Side-chain substitutions at a nanobody interface

The target is a bacteriophage T5 Orf172 DNA-binding domain-containing protein from Pseudomonadota.

Target sequence: MAGRAFGFDYKEEWLENERLRQENSKENWIYIGTDVQRPDMAKIGLTTGSLGTRASGSQNPFYTLLCAFKIKAGVKKEQVKHIEDSVKVFLNQSYQCINHEGSGRESEWFYVSPYEMRGIVHDYLYENFSWEMYCYHCHIRDIGVIYSWENAALLQNTRRAPYQANDLSSPPVDPDCYMPGGCGRDCDCWD

Starting nanobody, numbered sequentially along the chain: EVQLLESGGGLVQPGGSLRLSCAASGFTFSLFSMSWVRQAPGKGPEWVSGISLSGGFIYYARSVEGRFTISRDNSKNTLYLQMNSLRAEDTAVYYCAKGANPDRVKEGRWKRHRGQGTLVTVSS

Predicted complex (target, then binder):
Amino acid sequence: MAGRAFGFDYKEEWLENERLRQENSKENWIYIGTDVQRPDMAKIGLTTGSLGTRASGSQNPFYTLLCAFKIKAGVKKEQVKHIEDSVKVFLNQSYQCINHEGSGRESEWFYVSPYEMRGIVHDYLYENFSWEMYCYHCHIRDIGVIYSWENAALLQNTRRAPYQANDLSSPPVDPDCYMPGGCGRDCDCWD
Amino acid sequence: EVQLLESGGGLVQPGGSLRLSCAASGFTFSLFSMSWVRQAPGKGPEWVSGISLSGGFIYYARSVEGRFTISRDNSKNTLYLQMNSLRAEDTAVYYCAKGANPDRVKEGRWKRHRGQGTLVTVSS
């Protein structure tokens, strides 16, 4: 596997390759993490590349990811960070941030269910960063959505039926059709 | 509660210019993209222009590109639209909207957070 993005214990060569990958990455995600024993709180974060290594590197065995929203290839590193920071500031206005017990400093966790955070963060990103996210129109639901990875096992346990691959239009195959409202061309990017 | 107040509309001859302003309150202005949306009499709404949180990214509908300039001043909680080379087809009520984009306008989901509008009439 191409690497773990957790930072502290890596060989010098691996760390340099990971640094270069992050600086040149075309795959960045805003993710929502959850502790499956604490459904009243959720984590917001940014990662590059493998979502699986993000979850598996946690010291908390109950930690996993609920979903992640894909940022367009070519968005600059500083804008990617700006998106994450903007989401965190926005969440702080609506929800109580959880402080680290020892230090009292704010963490990336909030007192809000991961399922509620998913809807709120999706809509914030869609409305405010729609040109930076892989947005497309879902013909089945007739709504604009952000291309996302979703944890099917966790979402199958909700009262609301989750969006799954078979419940949504396939994302456009042409990268240039990822735009708010679609590309407007007569193409198969909507099916 | 989100409050948006548009001003600066009026009657102008073809080829003329107007500058619209939108005063914002009731939310953290710098955390949201802003848009101008217009609606001509008897027609559906048309997204005109959008601007990112800091003003670093700006977007225009093709019908106004090169003639209109969107800007914002986050220290004054104000959004602007400079409209030049106006044409009769630009006649519409112009709305300032929080967080709107072409897709949300198409879906009708932009109206919750918009102002009352300001009328622009372009007529000889």

All structures and outcomes described here are computed predictions about the interface, not measurements.

1. The first round makes three substitutions in the binder: S33→A in CDR1, and A100→G and R104→M in CDR3. S33 hydrogen-bonds to target E127 and N128, A100 has no steady partner, and R104 forms a salt bridge with target D123 while leaning on Y126. Grafting the set onto the starting design is predicted to improve its grip. A33 keeps a backbone bond to target N128, G100 bonds through its backbone to target E127 and W131, and M104 only grazes target Y126. Smaller side chains may let the backbones approach, though this round cannot apportion credit. The variant becomes the template, the best design so far and the base for further substitutions.

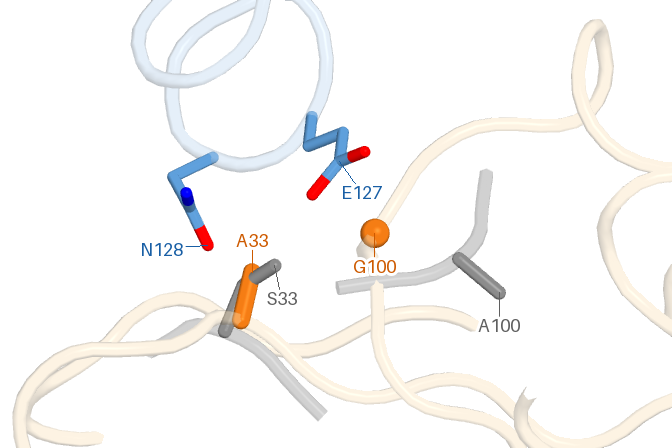
S33→A and A100→G beside target E127 and N128, with old side chains gray, new ones orange and target residues blue. Here and below, any dashes link polar atoms that lie close in one sampled model; some don't hold up in repeat predictions, and the text doesn't count them.

2. S54→T alters a CDR2 serine with no steady target contact. The substitution likely favors complex formation. T54 brushes target H82, while binder D103 loses target G181 and binder R109 stops resting on target Y126. These contacts do not readily explain the gain. T54 joins the template.

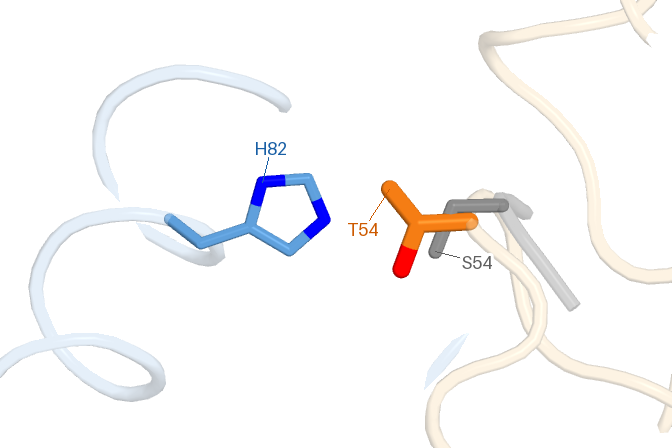
S54→T near target H82.

3. F32→V, N101→H and E107→M come together. F32 lies against target F90 and Y124, N101 bonds to the target backbone at Y126 and E127 and touches S130, and E107 bonds to the backbone of target G144. As for this trio, the binder ends up binding far worse in the prediction. Its pose shifts, leaving V32 skimming target N128, H101 against target S130, and M107 against target H137 and D142. Lost aromatic packing and hydrogen bonds could both contribute. The template stays.

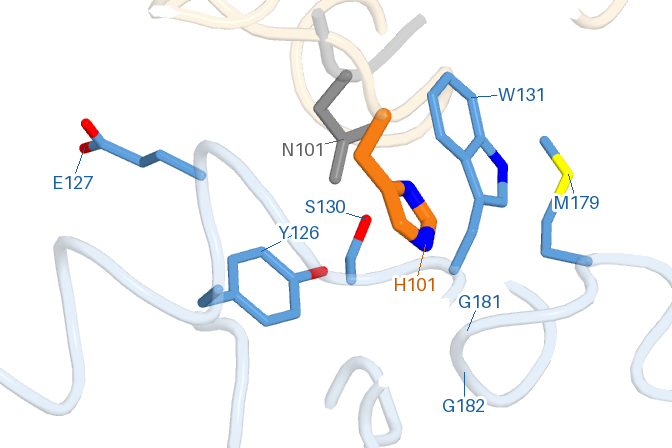
N101→H among target residues including Y126, E127, S130 and W131.

4. I51→W and R109→H replace an isoleucine that lightly touches target W131 and an arginine salt-bridged to target E127. The predicted effect on affinity is detrimental. Neither new residue holds a steady contact, although binder S52 gains a bond to target E132 and binder T54 meets target Q79 and F129. The lost charge pair or the bulk of tryptophan may outweigh these additions, and neither substitution is kept.

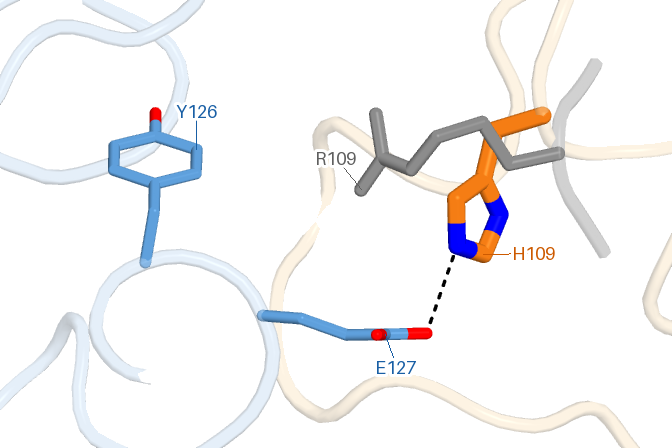
R109→H with target Y126 and E127.

5. This round combines I51→F, S52→I and G100→I. I51 grazes target W131, S52 rests on that same ring, and G100 shares a backbone hydrogen bond with target E127. With these substitutions, the binder is expected to bind much less tightly. F51 has no steady partner, I52 still meets target W131, and I100 loses the backbone bond. A branched side chain at 100 plausibly obstructs the close approach that glycine allows, but its effect is not isolated. The template is unchanged.

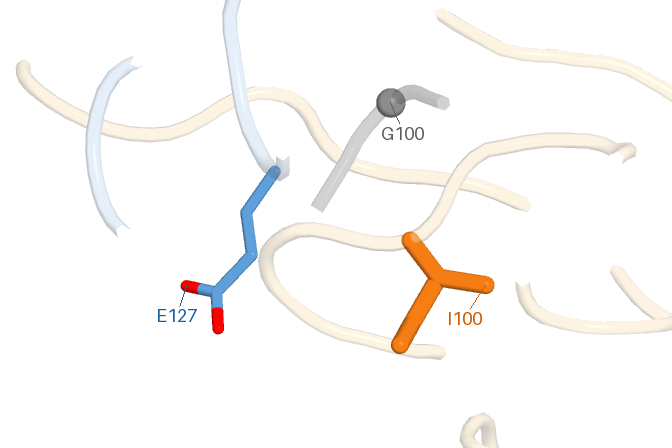
G100→I near target E127, with the old binder laid onto the new pose.

6. L53→P changes a CDR2 leucine that sits against target F129. Grafting it onto the template leaves the predicted grip about the same. Proline keeps that contact, while binder L31 gains packing against target F90 and binder T54 against target H82. A compact nonpolar ring apparently covers the phenylalanine adequately. The template retains leucine.

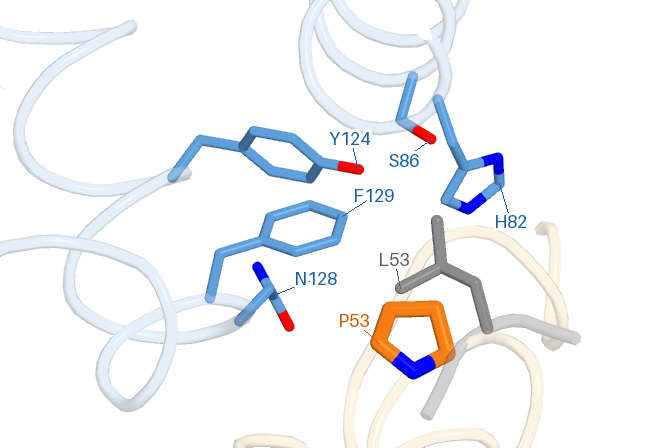
L53→P among target H82, S86, Y124, N128 and F129.

7. A33→S is paired with E107→T. A33 touches target N128 and W131 and bonds to the former through its backbone, while E107 bonds to the backbone of target G144. The pair likely disfavors complex formation strongly. S33 adds a bond to the backbone of target N128 but loses target W131, and the shorter T107 reaches no steady partner. Either loss might be responsible, and both substitutions are dropped.

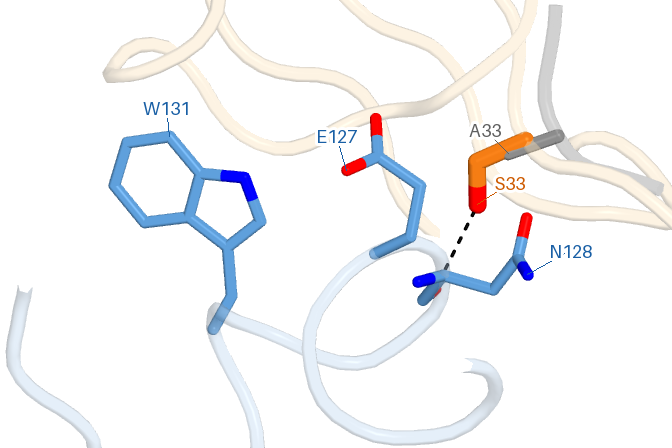
A33→S with target E127, N128 and W131.

8. L53→K puts a positive charge where leucine meets target F129. The binder ends up with far worse predicted binding. No reliable placement on the target emerges, so new contacts cannot be read. Since proline is tolerated here, a reasonable inference is that this site suits nonpolar carbon and cannot repay the cost of stripping water from a charge. L53 stays.

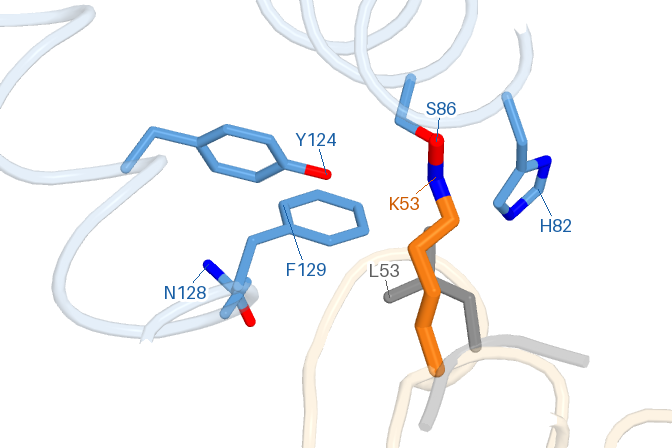
L53→K with target H82, S86, Y124, N128 and F129.

9. A33→S is now made alone, replacing the alanine that nestles against target N128 and W131. The expected effect on affinity is strongly detrimental. Serine hydrogen-bonds to the backbone of target N128 but no longer packs against either residue. A snug methyl group seems to be worth more here than an added polar bond, and this substitution could by itself account for round 7. The template keeps alanine.

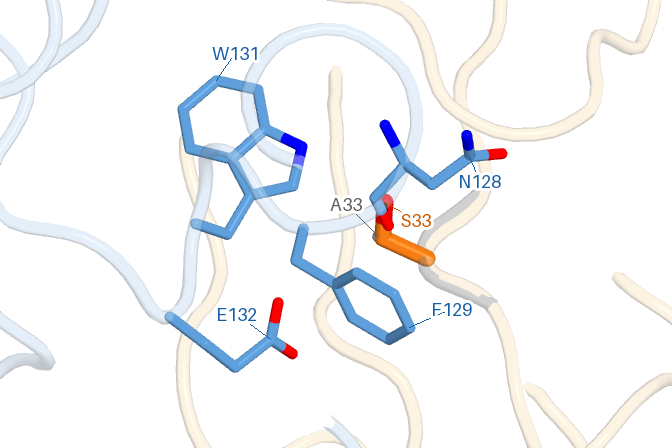
A33→S near target N128, F129, W131 and E132, with the old binder laid onto the new pose.

10. L53→H and M104→N replace the leucine on target F129 and a methionine that brushes target E127. With both, the binder is expected to bind much less tightly. The complex cannot be modelled with confidence. A polar residue at 53 may be unwelcome, as lysine suggests, but a contribution from N104 cannot be excluded. Neither is carried forward.

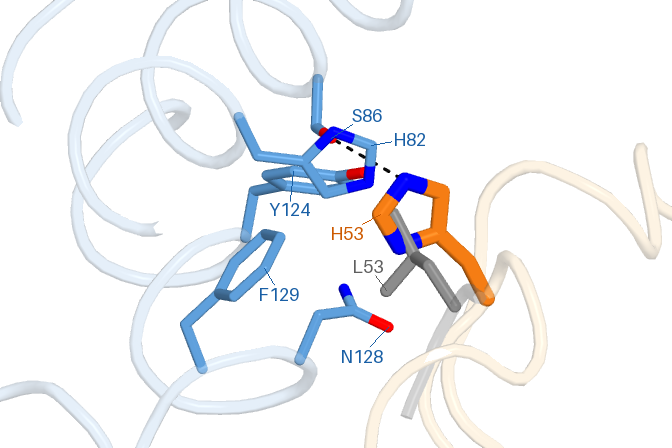
L53→H with target H82, S86, Y124, N128 and F129.

11. A33→K, G100→V and N101→L alter residues that hydrogen-bond along one short target stretch: A33 to target N128, G100 to target E127, and N101 to target Y126 and E127. Grafting them onto the template is predicted to loosen its grip greatly. No dependable pose results. Larger residues at 33 and 100 may crowd the contact, and leucine lacks the hydrogen-bonding amide of asparagine. The template stands.

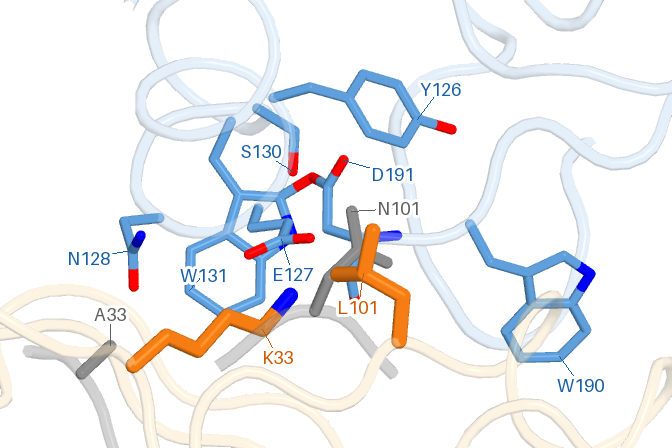
N101→L and A33→K with target residues including Y126, E127, N128, S130 and W131.

12. The substitutions here are I51→L, G99→R and E107→A. I51 lightly touches target W131, G99 skims target E127 and N128, and E107 bonds to the backbone of target G144. Together they likely disfavor complex formation by a wide margin. The binding geometry is too uncertain to interpret. Crowding by arginine and removal of the glutamate's bond are both possible causes, and the set is discarded.

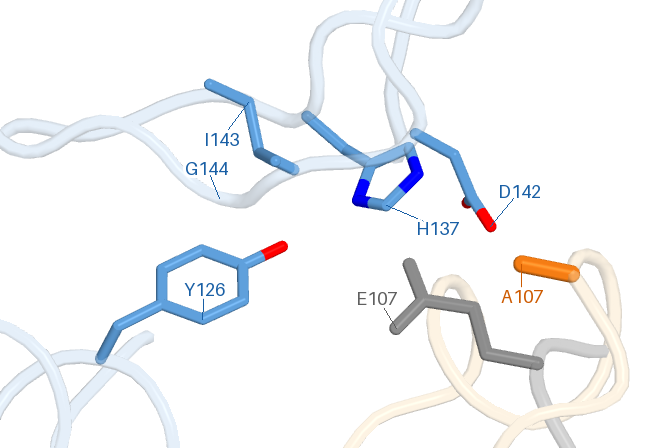
E107→A with target Y126, H137, D142, I143 and G144.

13. F32→L and L53→N change two nonpolar contacts, F32 with target F90 and Y124, and L53 with target F129. As for this pair, the modelled binder ends up binding far worse. L32 only grazes target Y124 and N128. N53 stays against target F129 and adds hydrogen bonds to target H82 and S86. The new bonds apparently cannot offset thinner packing at 32, a polar group at 53, or both. The template keeps F32 and L53.

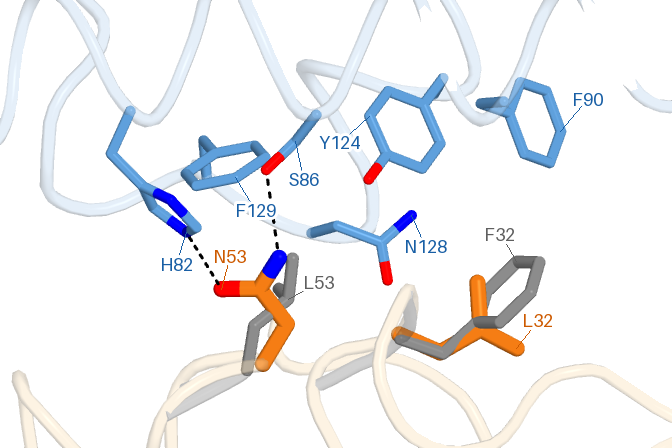
L53→N and F32→L among target H82, S86, F90, Y124, N128 and F129.

14. F57→S accompanies D103→L. F57 lies against target Q79, W131 and E132, while D103 touches and hydrogen-bonds to target Y126. The predicted effect on affinity is beneficial. S57 barely reaches target E132, but L103 spreads across target Y126, C135 and Y136, and binder E107 gains packing and a hydrogen bond with target H137. Leucine plausibly suits this largely nonpolar patch better than aspartate, though neither substitution is tested alone. Both enter the template.

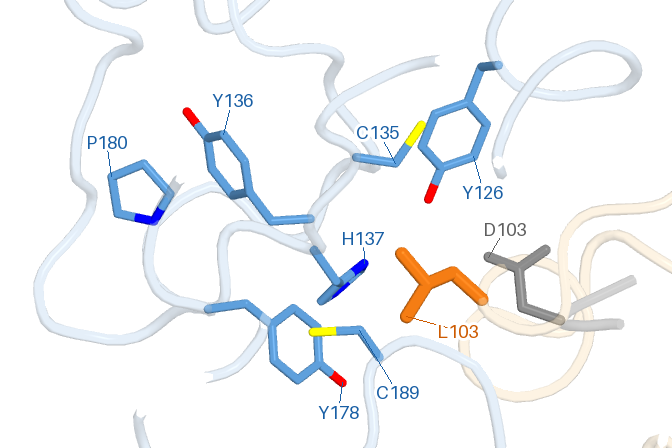
D103→L among target residues including Y126, C135, Y136 and H137.

15. K98→R and P102→I change a lysine with no steady partner and a proline that grazes target S130. With them, the binder is expected to bind about as tightly as the template. R98 forms a salt bridge with target E127, which binder F32 now also touches. I102 makes no steady contact, and binder E107 loses target H137. Gains and losses may cancel, and the template is unchanged.

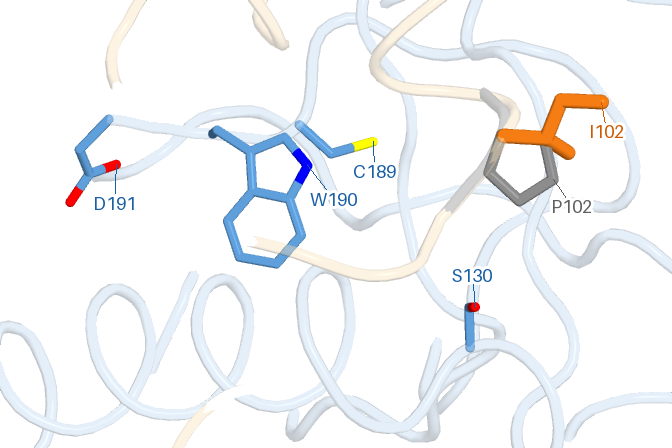
P102→I with target S130, C189, W190 and D191.

16. Y59→L is combined with N101→D. Y59 rests on target W131, while N101 bonds to the backbone of target Y126 and touches target S130. Grafting the pair onto the template loosens the predicted grip considerably. L59 still meets target W131, and D101 bonds to target Y126 and S130, but the bond to the backbone disappears and binder L103 loses target C135 and Y136. Aspartate lacks the amide hydrogen donor, which may unsettle the loop, although losing the ring at 59 could also matter. Neither is kept.

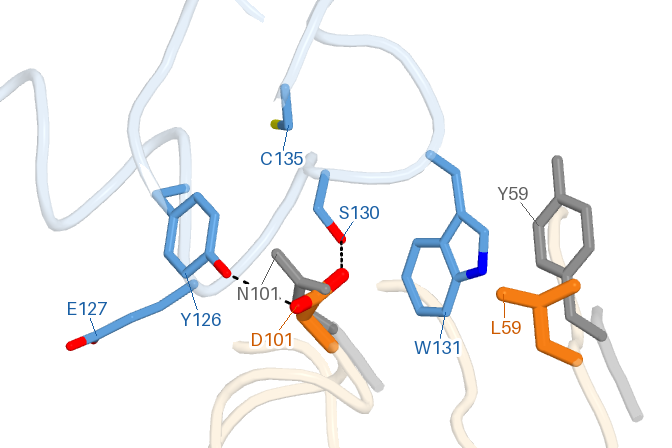
N101→D and Y59→L with target Y126, E127, S130, W131 and C135.

17. This round makes I51→G, L103→V and E107→L. I51 brushes target W131, L103 covers target Y126, C135 and Y136, and E107 hydrogen-bonds to target Y126 and H137. The combination likely disfavors complex formation severely. The binder shifts, taking V103 to target W190 and L107 to target D142, while G51 still skims target W131. Valine may be too short for the patch, and leucine cannot replace the glutamate's bonds. The template stays.

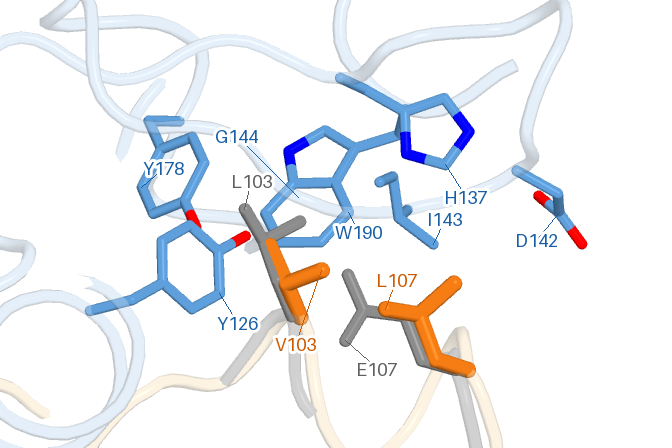
L103→V and E107→L among target residues including Y126, H137, D142 and W190.

18. G99→V enlarges a glycine that lightly touches target E127 and N128. The binder ends up binding about as well as before, according to the prediction. V99 only grazes target E127, binder N101 gains a backbone bond to that residue, and binder E107 stops packing against target Y126. There seems to be room for valine but little reward, and glycine remains.

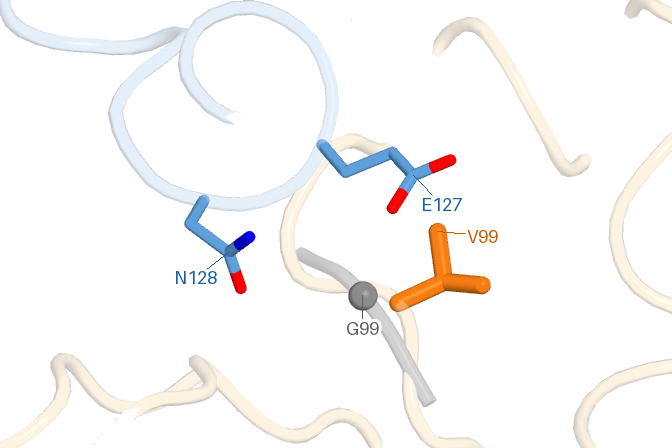
G99→V beside target E127 and N128.

The best design overall is the template from round 14. It carries S33→A, S54→T, F57→S, A100→G, D103→L and R104→M, has a confidently modelled interface, and is predicted to bind far better than the starting nanobody.

Final sequence: EVQLLESGGGLVQPGGSLRLSCAASGFTFSLFAMSWVRQAPGKGPEWVSGISLTGGSIYYARSVEGRFTISRDNSKNTLYLQMNSLRAEDTAVYYCAKGGNPLMVKEGRWKRHRGQGTLVTVSS

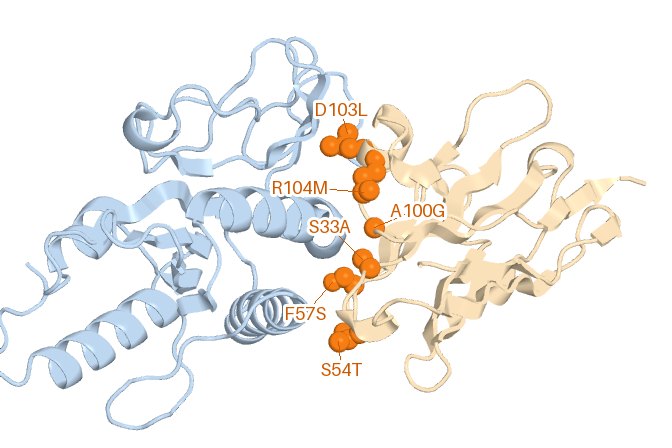
The whole final complex, with the target pale blue, the binder pale orange and side chains that differ from the start as orange spheres.

The predictions favor a binder that fits closely against the target's helical stretch from Y124 to W131. Binder position 33 does best with alanine, since serine alone is very costly. Glycine at 100 and asparagine at 101 supply hydrogen bonds to the target backbone, though the evidence for both comes from combined substitutions.

Around this center, the predictions favor nonpolar cover for the target's aromatic rings: binder F32 on target F90 and Y124, leucine or proline at 53 on target F129, binder Y59 on target W131, and binder L103 on target Y126, C135 and Y136. Glutamate at 107 adds hydrogen bonds to target Y126 and H137, and threonine is preferred to serine at 54. Binder T28 and L31 contact target Q93 but are never varied.

The clearest things to avoid are a hydroxyl at 33 and a positive charge at 53. The combined substitutions also caution against bulk at 100, polar residues at 53, smaller side chains at 32 or 103, and replacing N101 or E107. On this target, an added hydrogen bond or salt bridge is no guarantee of better predicted binding when close packing is lost.